Mutational analysis of a minibinder against a histidine phosphotransferase

The target is a histidine phosphotransferase from Rhodobacterales, or possibly one domain of that protein. The site addressed by the 84-residue minibinder is a mostly helical surface with adjoining loops.

Target sequence: MTKQDRDLTALIGSRICHDLISPLGAIGNGVELLQLSGLGDSPEMALIAESVANANLRIRFFRVAFGAAAEGQSLAEREIRAVLAPGADGRKIEYDWQPAGDLPRMEVKLAFLALQCFETAMPWGGQVTITRQDGRWTMSARGDRLNVNADLWSLLSTANAEIDVPPAQVHFALIRPELQRQKRAAVVQTTDQTITLSF

Starting binder sequence: MKKTPEEVLREILEEYRRQGGRVFPVNYNPSESLIEMLARIFREAKEKFKREAGRPPNPDDILDMLEFLLFLVAGILKEMKRRQ

Predicted complex (target, then binder):
């Protein structure tokens, strides 16, 4: 295991902890306030329960994107659609997942890494359409306003140690090595209002 | 009849095991807030993993620890609702 591989594993851990420990802390604070007030069956309790459900969906998403994916494993279509359902985990982006049936786990891992790259570019929401034909994936985003970081997106095609990748953006550091492991290459085309990624 | 906090936690752990969940050690400390307990459980799970596994935790290990903590919180919320 190289120093870069150990660094990426630690960076993934930092991303997961950062994204989930803060919500967990907020949930715990909410529970304690409800205990002090004695309002256990209240709109506040329902909101806290919803936050727990959203955090669990984020864990399931991260497990697909960051977890181990062995050759020959499949991921069920219903699991994919549940994790990507409209409004799941509080997300503003709608994913139009068009591939049918169960899919190779390794390919879905790549797709979920790519979806995070789109999420970074779409902080105001929008729609991403996902298709797969003959093992080739195409993902297209359209939004009124995109936030495309050219340095981060260049990492899909070219390694560059000078580009700093914070834990929140670790997916940009992971996707090209995973593409290489699966013998794929990314093609990215951007306009002011669209991003198209194929691999 | 009111269950003790330790009885509530034990029941939550038993249910998570029954569902096939990965359980981590929990020691109840009455002087801790819920947040303090969750933070301590997470830290202790990481330290135990480092000592016993002979490798650093991978992303799946970290996600297992966090999923466990969320199940604990969900169980506590369910108990609070039942006591109404």

Nothing here has been assayed; all structures and all effects on binding are model predictions.

The site includes nonpolar target residues such as Ile16, Leu20, Leu24, Val31, Met45 and Ile59, together with charged ones such as Glu32, Asp41 and Arg63. The starting binder meets it mainly through its second and third helices. Each variant is made from, and compared with, the best design so far, termed the incumbent.

The first variant combines L66M and M80I, which on this prediction would make binding stronger. Both lie in the binder's third helix. Leu66 rests against target Leu20, whereas the longer Met66 also reaches Cys17 and Ile21. Ile80 keeps the contacts of Met80 with target Val31, Gln35 and Met45 but gives up Leu34, and binder Leu70 loses target Ile59. Wider coverage at position 66 is a plausible source of the gain, although neither mutation is tested alone. Both are carried forward.

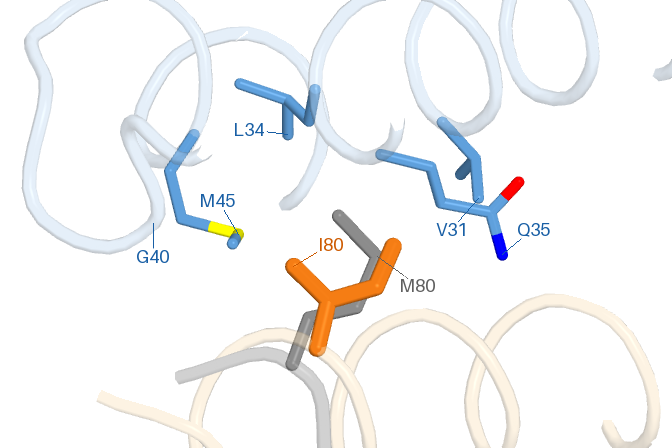
M80I is shown with the old side chain in gray, the new one in orange, and target Val31, Leu34, Gln35, Gly40 and Met45 in blue. Only one of the repeated predictions is pictured each time, with dashes for its possible hydrogen bonds; the text follows the consensus of the predictions, so the two can differ.

A variant with I35L, L63P, E67F and L77T is computed to bind far more loosely than the incumbent. It cannot be placed reliably on the target, so its contacts are unknown. In the incumbent, Ile35 covers target Gly25, Gly28 and Asn29, and Leu77 covers Val31, Met45, Ile48 and Ala49. Binder Leu63 sits among target Ile16, Ile59, Phe62 and Arg63, while Glu67 forms a salt bridge with that arginine. A helix-distorting proline, a lost charge pair or a polar threonine in a nonpolar patch could each be responsible. The incumbent is retained.

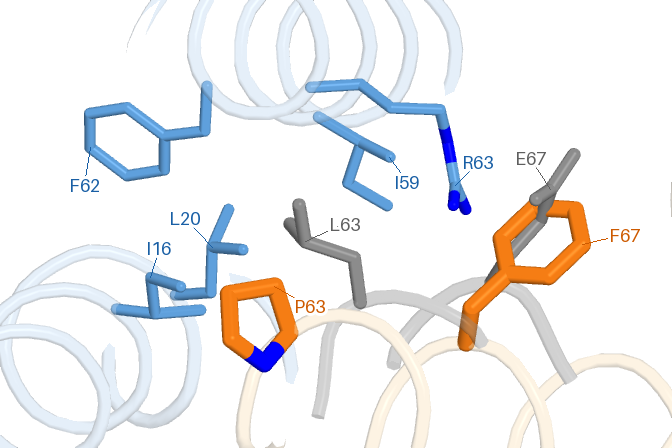
L63P and E67F are laid onto the incumbent's pose beside target Ile16, Leu20, Ile59, Phe62 and Arg63.

If L63F and E67M are introduced, binding is expected to weaken greatly. Again no dependable binding geometry emerges. Phenylalanine may be too bulky for the space Leu63 occupies by target Ile16 and Phe62, and methionine cannot reproduce the salt bridge from Glu67 to target Arg63. The two effects cannot be separated, and neither mutation is kept.

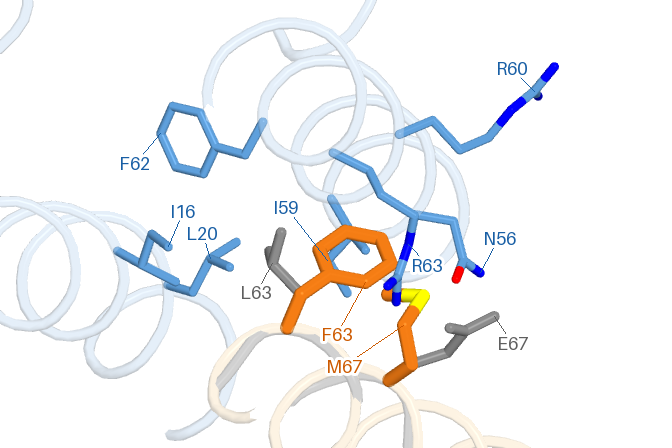
L63F and E67M are superimposed on the incumbent's pose near target Ile16, Ile59, Phe62 and Arg63.

E67Y alone sharply lowers the predicted affinity. Glu67, in the third helix, lies against target Ile59 and pairs with Arg63; with tyrosine there, the position of the whole binder becomes uncertain. One substitution at this site is thus enough to upset the modelled complex. Phenylalanine, methionine and tyrosine all remove the negative charge, which suggests that the salt bridge matters, though added bulk may contribute. Glu67 stays.

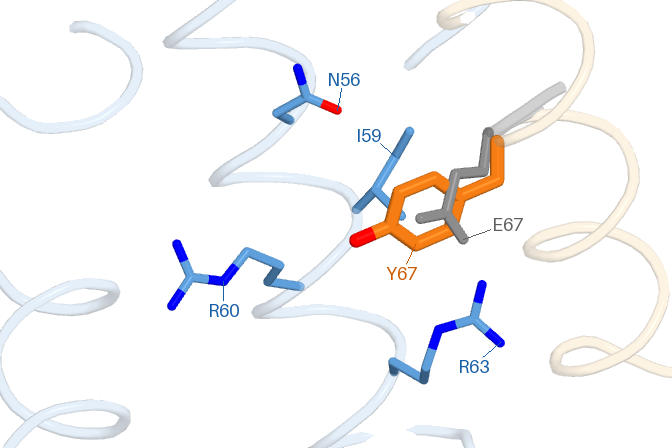
E67Y is laid onto the incumbent's pose next to target Asn56, Ile59, Arg60 and Arg63.

The pair P59Y and D60V would, by the model's estimate, make binding much weaker. At the start of the third helix, Pro59 fits against target Ile12 and Phe66. Binder Asp60 forms another salt bridge to target Arg63, touches Gly67 and hydrogen-bonds to the backbone of Ala68. The variant has no trustworthy placement, but valine can supply neither polar interaction, and tyrosine may crowd the space that suits proline. The pair is discarded.

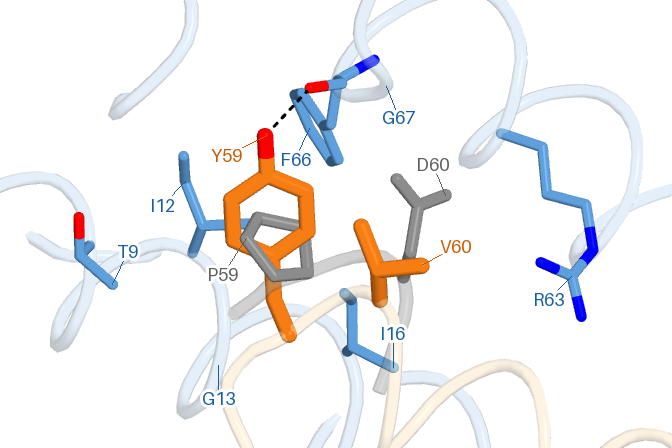
P59Y and D60V appear with target Ile12, Arg63, Phe66, Gly67 and neighboring residues.

The combination of D64L, L69M, K81W and Q84L is predicted to bind far less tightly than the incumbent. Before mutation, Asp64 also pairs with target Arg63 and Leu69 contacts target Leu24. Toward the binder's end, Lys81 grazes target Met45 and Gln84 lies against Gly40. No reliable new contacts can be assigned. Losing another acidic partner of Arg63 fits the earlier results, but the other mutations, including the large tryptophan, may share the blame. None is adopted.

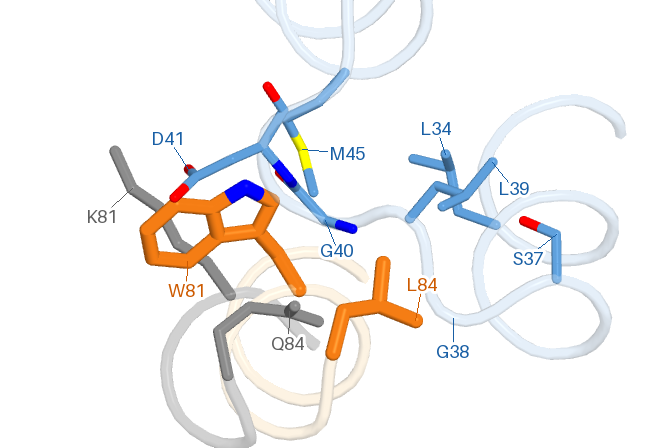
K81W and Q84L are overlaid on the incumbent's pose near target Leu34, Gly40, Asp41 and Met45.

If F42L and N58R are introduced, modelled binding stays about the same. In the second helix, Phe42 contacts target Cys17 and Ile21, while the smaller Leu42 keeps only Ile21; binder Met66 also loses its contact with Ile21. In the binder loop, Asn58 only brushes target Thr9, and Arg58 is similarly marginal against Met1 and Thr9. The aromatic ring at position 42 appears dispensable, but without a gain the incumbent stands.

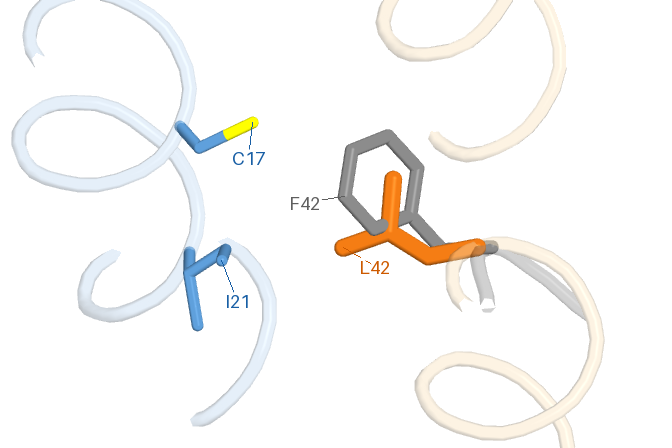
F42L is shown beside target Cys17 and Ile21.

L38M together with F42D greatly reduces the computed affinity. Met38, in the second helix, contacts target Leu24 just as Leu38 does. Asp42, however, keeps no stable contact where Phe42 meets target Cys17 and Ile21, and binder Leu69 loses target Leu24. Since leucine is tolerated at position 42, a charge beside this nonpolar patch is a likelier problem than removal of the ring, although an effect of L38M is not excluded. Both mutations are dropped.

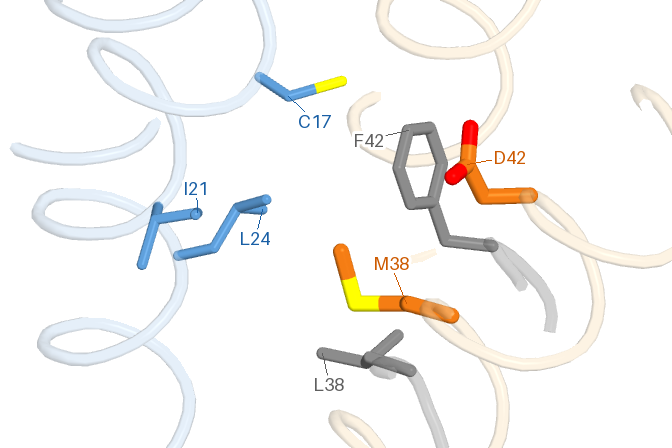
L38M and F42D are shown with target Cys17, Ile21 and Leu24.

On this prediction, L38I, I62P, A74Y and I76V together would make binding far weaker. In the incumbent, Leu38, Ile62 and Ile76 rest on target Leu24, Ile16 and Val31, respectively, and Ala74 just reaches target Val52. The model finds no convincing arrangement for the variant. Proline may disrupt the third helix, and tyrosine may not fit where alanine does, but these remain inferences from general chemistry. The incumbent is unchanged.

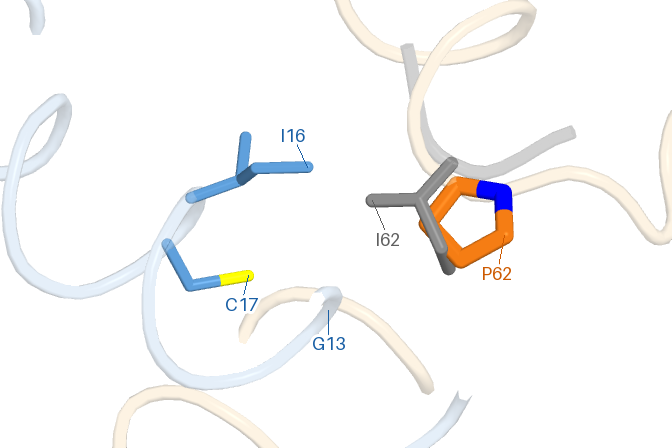
I62P appears alongside target Gly13, Ile16 and Cys17.

The M66F variant is expected to bind more tightly than the incumbent. Phe66 preserves the contacts of methionine with target Cys17, Leu20 and Ile21 and extends to Ile16 and Leu24. Elsewhere, binder Val73 gains target Val31, while binder Phe42 largely withdraws from Cys17. This single mutation isolates the benefit to position 66, where the broad ring apparently covers the nonpolar surface more fully than leucine or methionine. The variant becomes the incumbent.

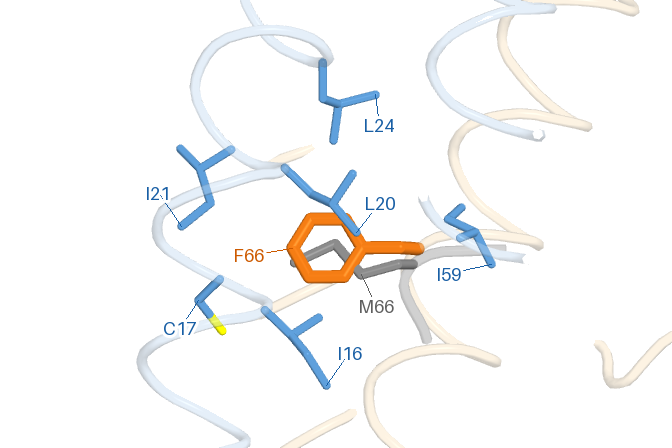
M66F is shown among target Ile16, Cys17, Leu20, Ile21, Leu24 and Ile59.

If F42L is now introduced alone, predicted binding remains about the same. Phe42 makes only a glancing contact with target Cys17 in this background, and Leu42 makes no persistent one. With binder Phe66 covering that patch, there is presumably little left to lose. Phe42 is retained.

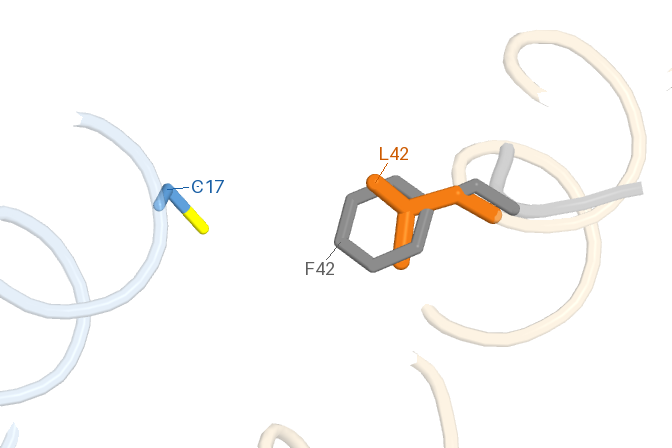
F42L is shown next to target Cys17.

Q84R leaves the modelled affinity essentially as it is. The binder's terminal Gln84 lies against target Gly40, whereas Arg84 contacts Asp41 and forms a salt bridge with it. The new charge pair brings no evident benefit, perhaps because a chain end is mobile and well solvated. It is not carried forward.

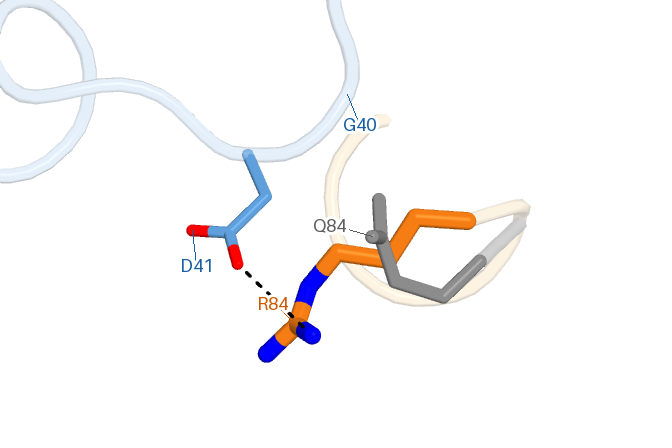
Q84R appears with target Gly40 and Asp41.

The set I35V, K46L, F49V and I62L would, according to the model, make binding stronger. Val35 lies over target Gly28 and Asn29 as Ile35 does. Positions 46 and 49, also in the second helix, have no consistent target contact before or after mutation. Leu62 keeps target Gly13 but exchanges Ile16 for Cys17, and binder Glu67 regains contact with target Ile59. These small shifts do not clearly explain the gain, and no single mutation can be credited. All four enter the incumbent.

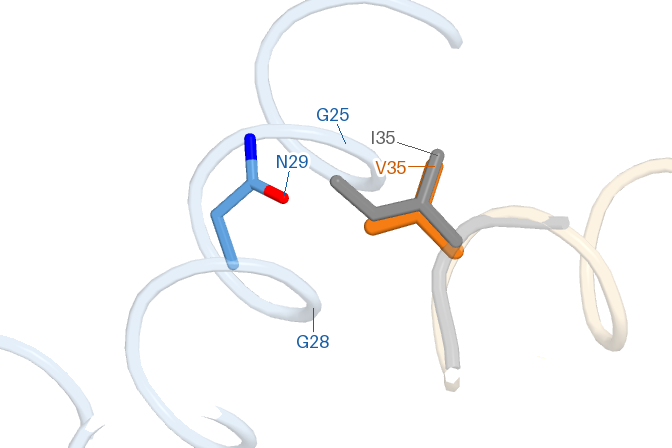
I35V is shown against target Gly25, Gly28 and Asn29.

A variant carrying L34R and L70M is computed to bind more loosely than the incumbent. In the second helix, Arg34 keeps the leucine's contacts with target Gly28, Val31 and Glu32, including the backbone hydrogen bond to Glu32, and adds a hydrogen bond to Gln35. Met70 adds target Ile27 to the Val52, Ala55 and Asn56 contacts of Leu70. However, binder Glu67 loses target Ile59 and binder Ile76 loses target Val31. The longer side chains may win local contacts at the expense of the overall fit. Neither is kept.

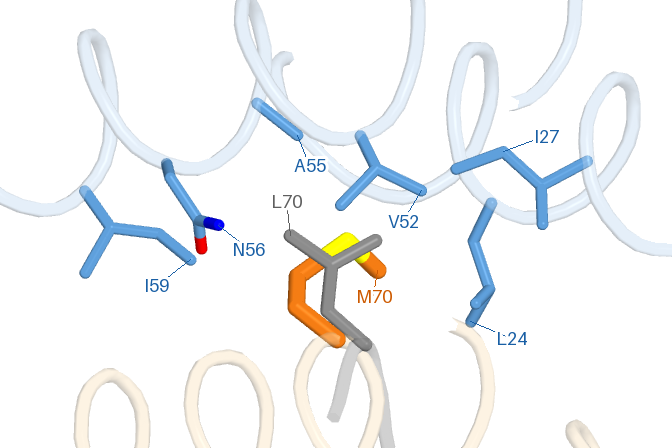
L70M is shown among target Leu24, Ile27, Val52, Ala55, Asn56 and Ile59.

If S33Y is introduced, binding is predicted to weaken severely. Ser33 lies in the loop just before the second helix and only skims target Glu32. The tyrosine variant cannot be positioned with confidence, and so slight an original contact does not account for this. The loop may need a small residue, or serine may help to start the helix. Ser33 stays.

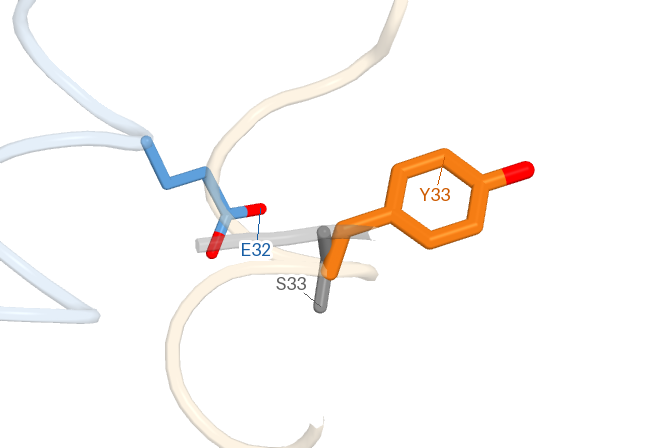
S33Y appears beside target Glu32.

F42K, L63E, E67Y and Q84E together cause a large fall in predicted affinity. No reliable complex is obtained. Phe42 and Gln84 are peripheral in the incumbent, lightly touching target Cys17 and the Gly38 to Gly40 loop, respectively. L63E, by contrast, puts a charge where leucine meets target Ile16, Ile59 and Phe62, and E67Y again removes a salt bridge to target Arg63. Because E67Y is damaging alone in an earlier background, the result says little about the other three. The set is rejected.

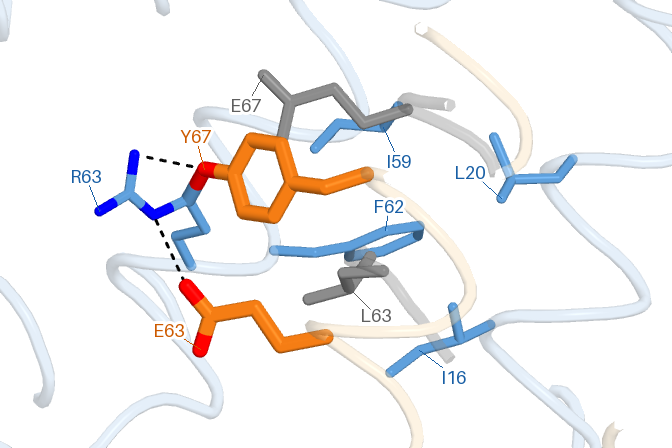
L63E and E67Y are laid onto the incumbent's pose by target Ile16, Leu20, Ile59, Phe62 and Arg63.

On this prediction, R83Q would make no appreciable difference to binding. Neither arginine nor glutamine at this position, at the end of the third helix, engages the target steadily, which is consistent with the neutral result. The incumbent is retained.

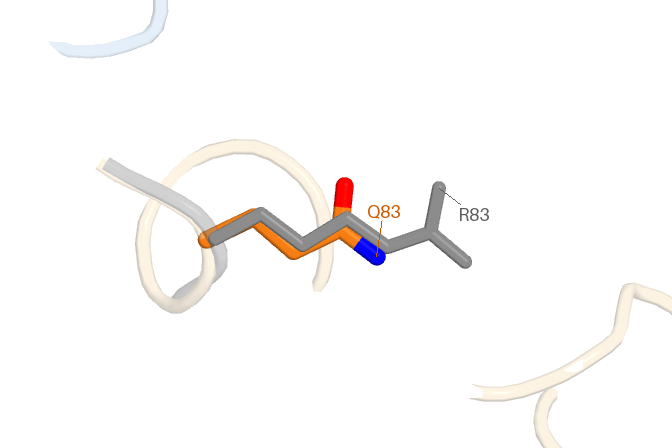
R83Q is shown with no target residue near enough to be drawn.

The best design overall is the incumbent formed by adding I35V, K46L, F49V and I62L to the binder already carrying Phe66 and Ile80. It is predicted to bind far better than the starting design, and its interface is modelled with confidence.

Final binder sequence: MKKTPEEVLREILEEYRRQGGRVFPVNYNPSESLVEMLARIFREALEKVKREAGRPPNPDDLLDMFEFLLFLVAGILKEIKRRQ

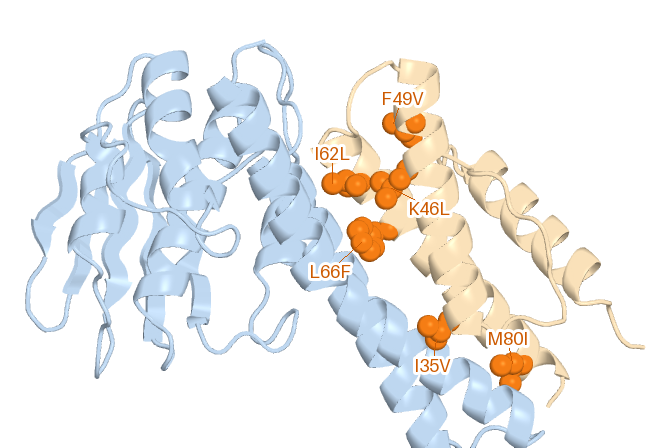
The final complex is shown with the target in pale blue, the binder in pale orange, and side chains that differ from the start as orange spheres.

Against this target, the predictions favor a long nonpolar helical face with an acidic cluster toward one end. The clearest gain comes from phenylalanine at binder position 66, spread over the target patch from Ile16 to Leu24. Binder Pro59, Leu62, Leu63, Leu69, Leu70, Val73, Ile76, Leu77 and Ile80 complete this face with aliphatic side chains, supported by Leu34, Val35 and Leu38 in the second helix. Binder Asp60, Asp64 and Glu67 pair with target Arg63, and every variant that replaces one of them fares far worse, although only Glu67 is tested alone.

The predictions also favor keeping serine at binder position 33, and they tolerate leucine at 42, glutamine at 83 and arginine at 84 without benefit. They argue directly against tyrosine at 33 or 67. On the weaker evidence of combined mutations, they also argue against proline at 62 or 63, charged residues at 42 or 63, and lengthening the side chains at 34 and 70 together.